# Mutating a nanobody against a Chryseolinea FecR domain protein

The target is a FecR protein domain-containing protein from Chryseolinea, possibly just one domain of it.

Target sequence: MRYNLSVSAARSAFFVVACLTTAAFGQPPATLRLKPGENIRTTSWRDSVYRFSSYQEGQVIFISGPSPKYKMNYNVLSGDMEFISPKGDTMVLKKTPEVKLVMVGGHVFFLEPAQGYIEILIQQQLALGVQKEFVIARKDVEVSNGYSTSSNNTGAVVAYRGNSRSVTSNADLLVRINNTYFFIDQKNEAHPATKASLMKLFPDDRDKLKTYLKEQHTDFKQKDDLARLLAFCNGLAPGK

Starting nanobody, numbered sequentially along its chain: EVQLVESGGGLVQAGGSLRLSCVASGITISNSLMAWYRQPPGNERDWVATIHQQLKLYADSVKGRFTVSRDNAKNTLYLQMNSLEPEDTATYYCWDNSANIWGQGTLVTVSS

Predicted starting complex, target first:
């Protein structure tokens, strides 16, 4: 019947709803170069911080009952679920234990206490979820006195999850959106999508899993590989 | 005209099982997000389980004991409740997202 949405007075939400010119692409470039002093909010990526190209009809499933329907979007940069109030204001859904699921445009997000929102892609015996994150892939090296200091090379990947704070630097940055996959078990616990997680989830079938992963060359960073793996796991007996 | 009707509640001993049904009429539930809630006597309504397409999620208190399912041909949502405990005593309600409606509830009493 009614939780009202838990309305945080929009302290952290500084986002344009209707996306001034809603990019026709729907996908950001694989990488973005930020020049010194620029930040992601003042560049061509400004609208790409949202999961969807526009706010979609959504609804929150609270412990006490579902919310009214609102126009909603997921902010990948801040990790916040945003909605448009009846008065037209952009608001941020407060993350509390009362929130069980959020549905936005037919997509379901599970709120994991430790991880934040995970978008559910597939559920069988094991569910597959994804969390999109901004990562800094590389910084250009600043040349000083005729030689280069290798302080920011390609080995340093930093996942960025920040409220309204923009990514900025005194040097050029290469920024990309990365997908992190999770297995969600029947206890609603999220595990990183890894071989180690599978071995813990199916302790009695470790040999079968090792054989499958070897023969199929499963890439845990590829959604389609994980989907096939989940279908295989339907025939296995999960651990406690 | 649009209705959800729960049935299958009753008195059961601890450790027993029941299957609740929620029959929809006036709407098709086949791809709808649906949930089971329960309200223990004198307490607030509490979430039990959600089903959406193949997605099934459960409250911590019922994981491993309860199973939500749907038969699209019968336009019916089910809740299979195993290993029932006295704490499971409640009126159980189904809810449908697409029509945003509730059933009238079915009472489950688990005696010790």

All structures and binding changes described here are computed predictions, not measurements.

## Glutamate in place of Leu57, methionine in place of Asn97

With glutamate in place of Leu57 and methionine in place of Asn97, predicted binding is greatly reduced from that of the starting nanobody, the first reference. Leu57 rests against the target's Leu101, Phe110 and Asn188, while Asn97 hydrogen-bonds to target Gln59. The variant cannot be placed reliably. A charge on that largely nonpolar patch is probably costly, though either mutation could be responsible.

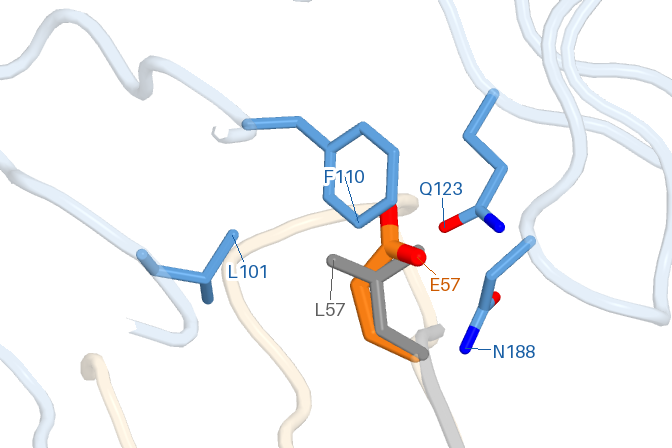
Glutamate (orange) in place of Leu57 (gray), overlaid on the reference pose, with target Leu101, Phe110 and Asn188 (blue). These views use one predicted model apiece and draw its polar contacts as dashes; the text goes by what most predictions agree on, which may be fewer bonds.

## Leucine in place of Gln54, tyrosine in place of Leu55

Where leucine stands in place of Gln54 and tyrosine in place of Leu55, modelled affinity falls sharply. Both original residues lie against target Gln123. No dependable binding arrangement emerges, so there are no new contacts to explain the loss.

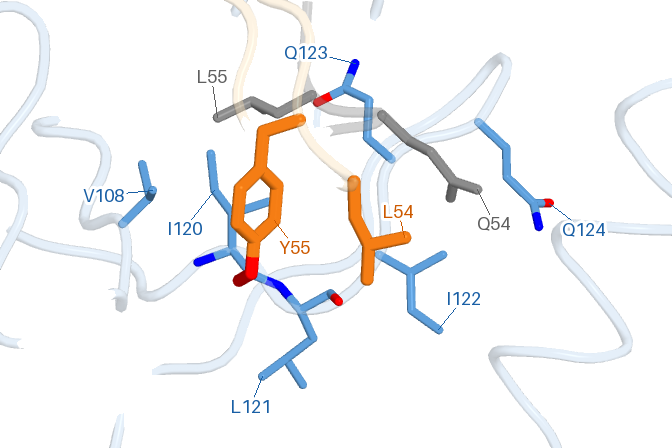
Leucine in place of Gln54 and tyrosine in place of Leu55, with target Ile120, Gln123 and Gln124.

## Tyrosine in place of Gln54, lysine in place of Asn100

Tyrosine in place of Gln54 and lysine in place of Asn100 are predicted to make a much poorer binder. In the reference, Gln54 meets target Gln123 and Asn100 grazes target Gln59; the variant's placement is uncertain. Position 100 lies near target Lys69, so repulsion between positive charges may contribute.

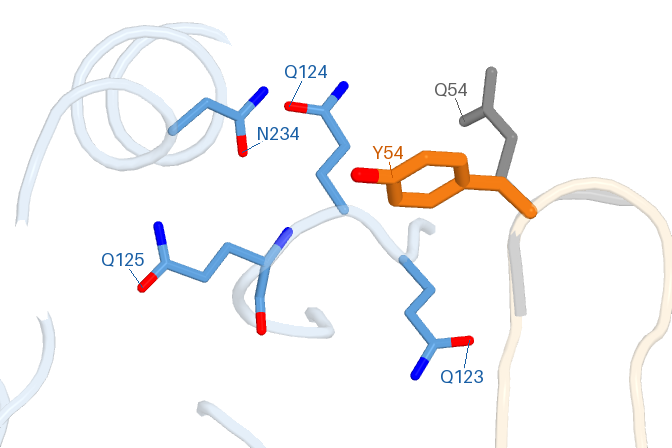
Tyrosine in place of Gln54, overlaid on the reference pose, with target Gln123, Gln124 and Gln125.

## Serine in place of Asn97, isoleucine in place of Asn100

The computed effect of serine in place of Asn97 and isoleucine in place of Asn100 is strongly negative. Both asparagines reach target Gln59, Asn97 through a hydrogen bond. The variant yields no trustworthy complex, perhaps because serine is shorter and isoleucine's side chain cannot hydrogen-bond.

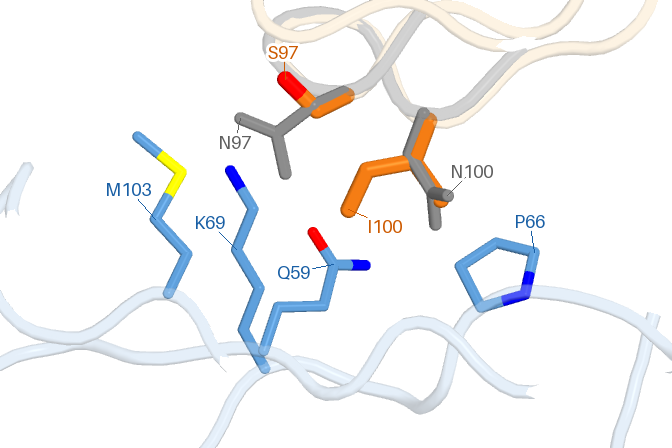
Serine in place of Asn97 and isoleucine in place of Asn100, overlaid on the reference pose, with target Gln59 and Lys69.

## Glycine in place of Leu33, arginine in place of Asn100

With glycine in place of Leu33 and arginine in place of Asn100, the nanobody is expected to rank far below the reference. Its position on the target is unresolved. Glycine removes the side chain covering target Ile61 and Met103, and arginine brings positive charge near target Lys69. Either could hurt.

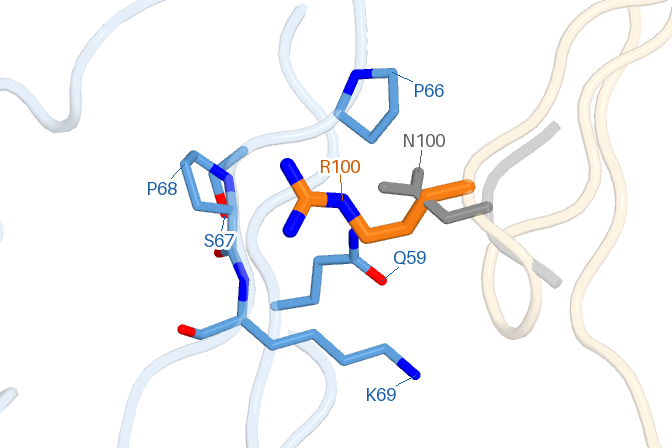
Arginine in place of Asn100, overlaid on the reference pose, with target Gln59, Pro66 and Lys69.

## Leucine in place of His52, aspartate in place of Asn100

Following the introduction of leucine in place of His52 and aspartate in place of Asn100, predicted binding is greatly reduced. His52 sits against target Met103 and Val108, and Asn100 brushes target Gln59. Leucine would seem to suit those nonpolar neighbours of His52, yet no reliable pose results. The old contacts do not explain why.

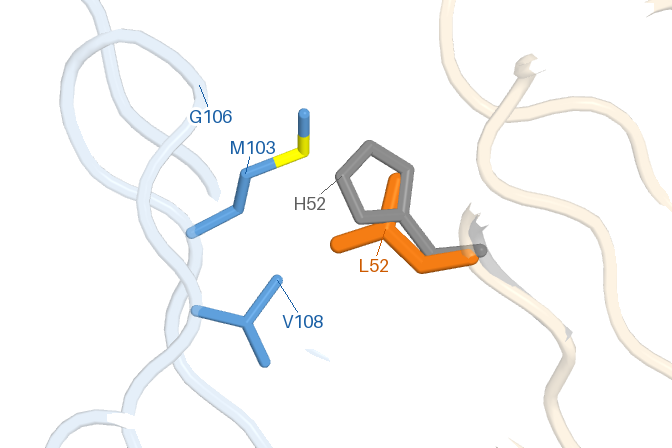
Leucine in place of His52, overlaid on the reference pose, with target Met103, Gly106 and Val108.

## Threonine in place of Lys56, aspartate in place of Asn100

With threonine in place of Lys56 and aspartate in place of Asn100, modelled affinity climbs, and this variant becomes the reference. Asp100 turns a glancing contact with target Gln59 into a hydrogen bond, and its charge plausibly suits target Lys69. Thr56 brushes target Asn188, whereas the lysine has no steady partner. The binder's Thr50 loses contact with target Leu101.

Neither mutation can be credited alone. However, aspartate is also present in the previous variant, which points to Leu52 as the likelier liability there.

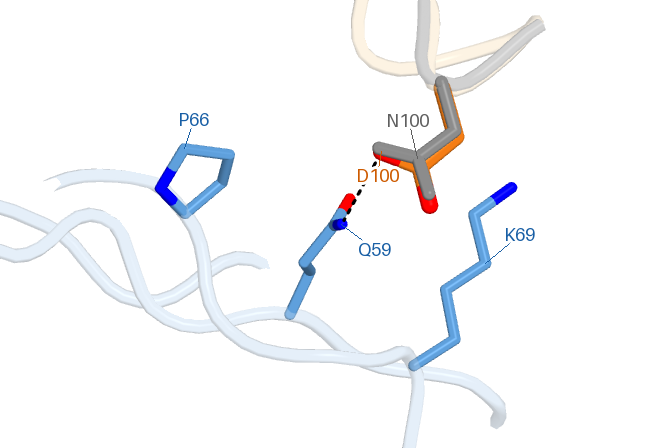
Aspartate in place of Asn100, with target Gln59, Pro66 and Lys69.

## Leucine in place of Tyr58 and of Asp100

Leucine in place of both Tyr58 and Asp100 is predicted to leave a much poorer binder. Tyr58 makes a backbone hydrogen bond to target Asn188, and Asp100 bonds to target Gln59. The variant has no dependable placement. Losing the carboxylate is a plausible cause, although position 58 may share the blame.

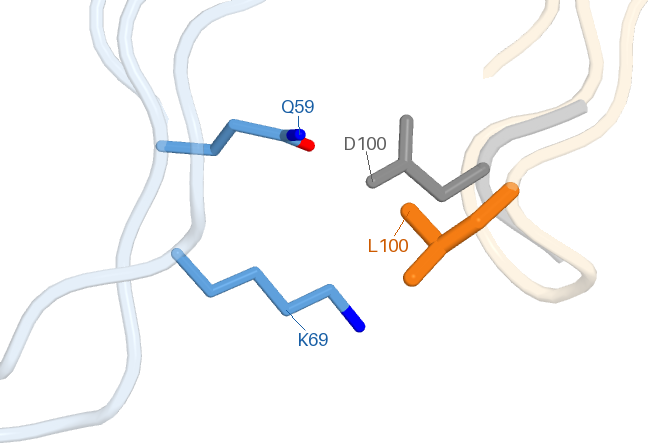
Leucine in place of Asp100, with target Gln59 and Lys69.

## Glycine in place of Gln53, glutamate in place of Gln54

The computed outcome of glycine in place of Gln53 and glutamate in place of Gln54 is negative for binding. Both glutamines lean on target Gln123. Gly53 scarcely reaches it, while Glu54 pairs with it backbone to backbone and retains contact with target Gln124. The binder's Thr50 and Asn97 gain contacts with target Leu101 and Met103, respectively. These mixed changes do not readily explain the decline; glycine may loosen the loop.

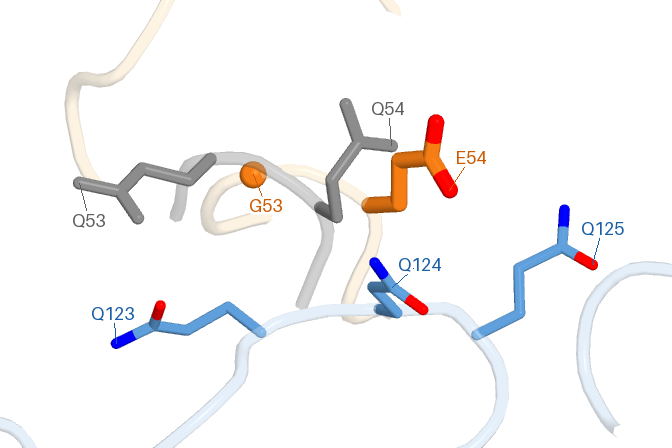
Glycine in place of Gln53 and glutamate in place of Gln54, with target Gln123, Gln124 and Gln125.

## Isoleucine in place of Thr56, serine in place of Tyr58

With isoleucine in place of Thr56 and serine in place of Tyr58, the nanobody is expected to rank below the reference. Position 56 still only grazes target Asn188, and position 58's backbone hydrogen bond to it fades to a light touch. Meanwhile, the binder's Thr50 reaches target Leu101 and its Leu55 reaches target Ile120. The contacts reveal no clear cause.

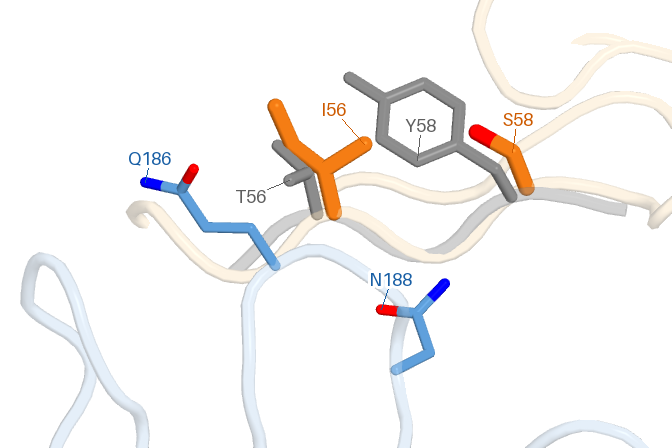
Isoleucine in place of Thr56 and serine in place of Tyr58, with target Gln186 and Asn188.

## Aspartate in place of Leu33 and of Trp95

Once aspartate stands in place of both Leu33 and Trp95, predicted binding is severely reduced. Leu33 covers target Ile61, Leu101 and Met103, and Trp95 covers target Gln59, Ile61 and Pro66. No convincing complex forms, probably because small, charged side chains fill this mostly hydrophobic surface poorly and are costly to remove from water.

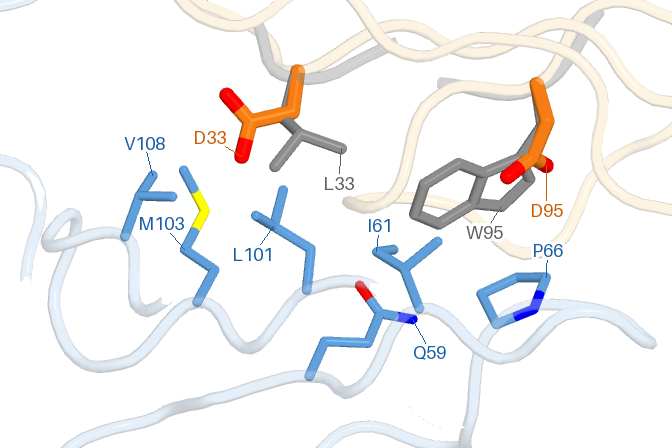
Aspartate in place of Leu33 and Trp95, overlaid on the reference pose, with target Ile61, Pro66 and Met103.

## Leucine in place of Tyr58, valine in place of Trp95

Where leucine stands in place of Tyr58 and valine in place of Trp95, modelled affinity drops steeply, and the pose is uncertain. Valine probably cannot span target Gln59, Ile61 and Pro66 as tryptophan does. Yet both variants carrying Leu58 fare badly, so the mutation beside target Asn188 may matter too.

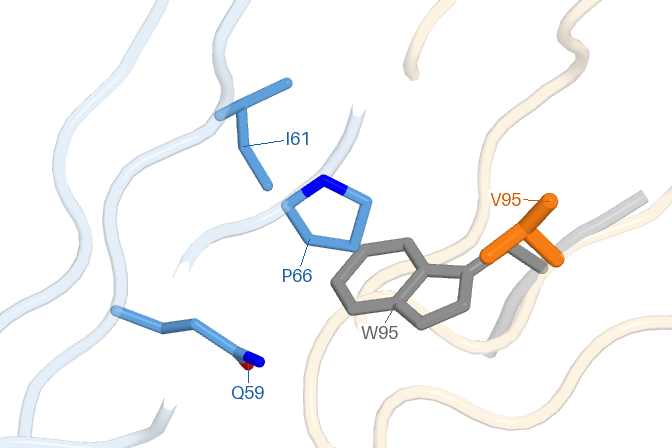
Valine in place of Trp95, overlaid on the reference pose, with target Gln59, Ile61 and Pro66.

## Tryptophan in place of Leu55, glutamine in place of Asn97

Tryptophan in place of Leu55 and glutamine in place of Asn97 are predicted to make a better binder, and both pass into the reference. Leu55 meets only target Gln123. Trp55 also reaches the target's Leu101, Phe110, Ile120, Ala127 and Ile184, and its backbone bonds to that of target Gln124. Gln97 keeps the hydrogen bond to target Gln59 and adds contact with target Met103, while losing a backbone bond to target Lys69.

Nearby, the binder's Gln54 gains a backbone bond with target Gln123, and its His52 eases off target Val108. Burying the broad indole ring among hydrophobic residues is an attractive explanation, but glutamine's longer reach may also help.

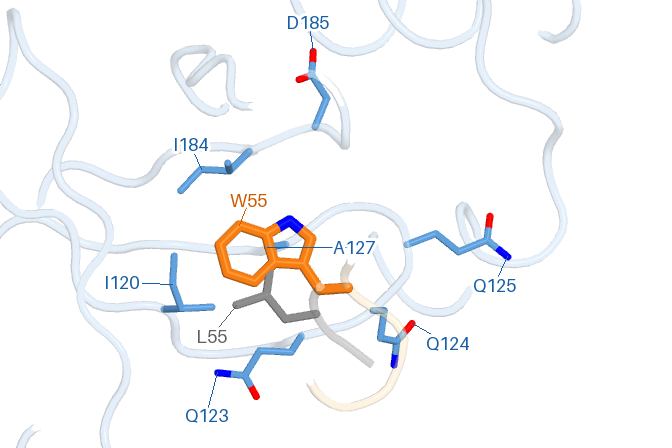
Tryptophan in place of Leu55, with target Ile120, Gln123, Ala127 and Ile184.

## Lysine in place of Leu33, asparagine in place of Asp100

The computed effect of lysine in place of Leu33 and asparagine in place of Asp100 is strongly negative, with no reliable pose. Lysine puts a charge where leucine meets target Ile61 and Met103. Asparagine removes the charge from a residue that bonds to target Gln59 and touches target Lys69. Both plausibly worsen the chemical match.

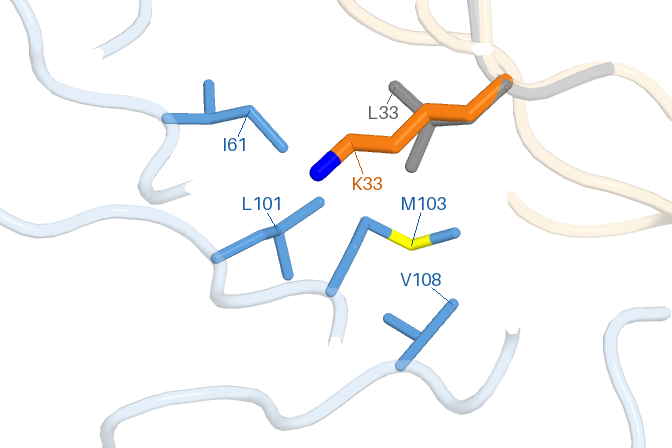
Lysine in place of Leu33, overlaid on the reference pose, with target Ile61, Leu101 and Met103.

## Histidine in place of Tyr58, tryptophan in place of Ser98

With histidine in place of Tyr58 and tryptophan in place of Ser98, the nanobody is expected to rank alongside the reference, and neither mutation is kept. Trp98 preserves serine's bond to target Lys69, which uses the backbone and so may tolerate different side chains. His58 only skims target Asn188, suggesting that Tyr58's hydrogen bond is dispensable here. The binder's His52 regains target Val108, while its Arg45 loses a bond to the backbone of target Ser64.

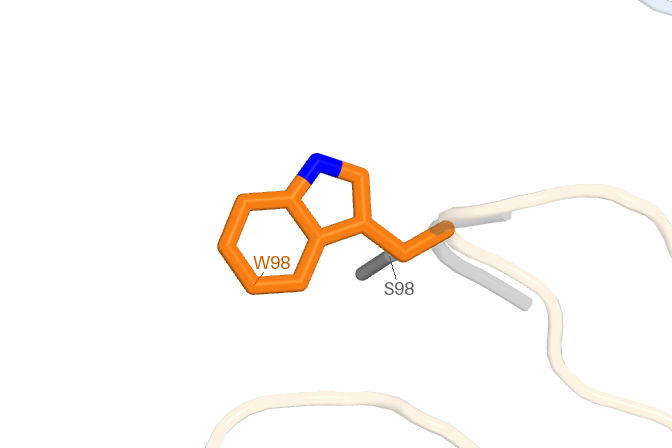
Tryptophan in place of Ser98, with no target residue near enough to show.

## Proline in place of Leu57, phenylalanine in place of Trp95

Following the introduction of proline in place of Leu57 and phenylalanine in place of Trp95, predicted binding is greatly reduced. Pro57 gives up target Leu101 and Phe110 and hardly reaches target Asn188. Phe95 keeps target Pro66 but loses target Gln59 and Ile61. Both replacements are nonpolar, which suggests that size and shape matter as well as hydrophobicity.

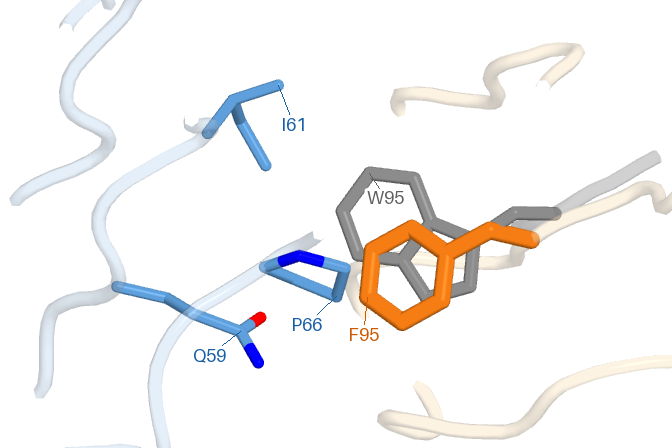
Phenylalanine in place of Trp95, with target Gln59, Ile61 and Pro66.

## Lysine in place of His52, proline in place of Ser98

Where lysine stands in place of His52 and proline in place of Ser98, modelled affinity climbs, and both mutations are kept. His52 only brushes target Val108 and Gln123, whereas Lys52 lies against both and hydrogen-bonds to the glutamine. Pro98 retains the backbone bond to target Lys69 and may stiffen its loop. The two contributions cannot be separated.

Elsewhere in the binder, Leu33 gains target Val108, Trp55 gains a backbone bond with target Gln123, and Arg45 loses its bond to target Ser64.

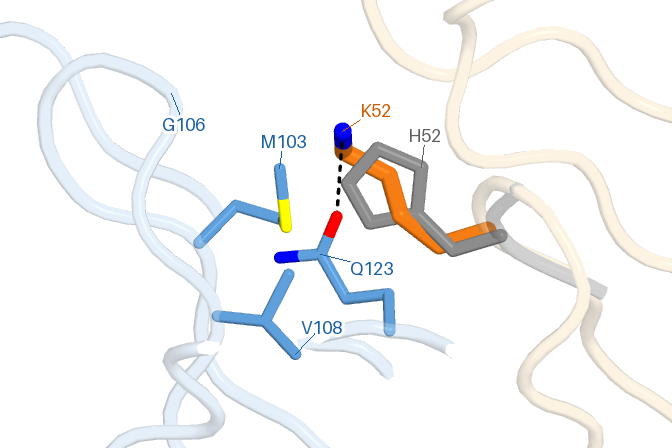
Lysine in place of His52, with target Met103, Val108 and Gln123.

## The resulting design and what the target favors

This last variant is the best overall and is predicted to bind far better than the starting nanobody. Its new residues are Lys52, Trp55, Thr56, Gln97, Pro98 and Asp100.

Final sequence: EVQLVESGGGLVQAGGSLRLSCVASGITISNSLMAWYRQPPGNERDWVATIKQQWTLYADSVKGRFTVSRDNAKNTLYLQMNSLEPEDTATYYCWDQPADIWGQGTLVTVSS

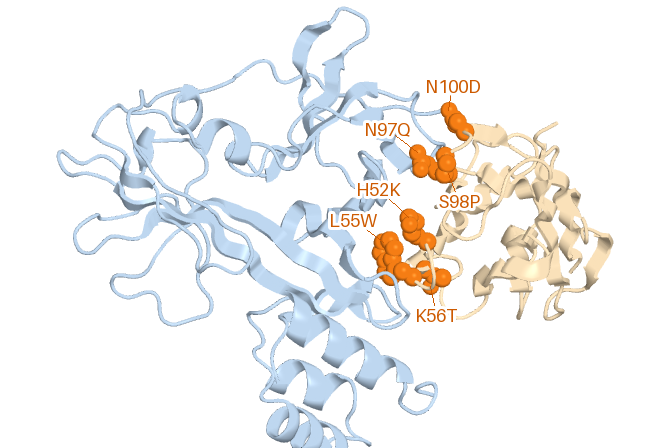
The final complex, with the target pale blue, the binder pale orange and the mutated side chains as orange spheres.

The predictions favor substantial nonpolar side chains over the target's strands: Leu33 on target Met103 and Val108, Trp55 and Leu57 around target Leu101 and Phe110, and Trp95 across target Ile61 and the adjoining loop at Pro66. The binder's unmutated framework residues Tyr37, Trp47 and Trp102 hold the target's stretch from Phe62 to Pro66.

Around this core, they favor polar partners: Gln97 and Asp100 for target Gln59, with the acid beside target Lys69, and the long, polar-tipped Lys52 for target Gln123. Backbone hydrogen bonds tie binder positions 54 and 55 to target Gln123, position 56 to target Asn188, and position 98 to target Lys69.

They disfavor charge at binder positions 33, 57 and 95, smaller side chains at those same sites, leucine at 52 or 58, and positive or nonpolar residues at 100. Every variant that replaces Gln54 also ranks lower. Because all the mutations come in pairs, each of these single-position preferences remains an inference.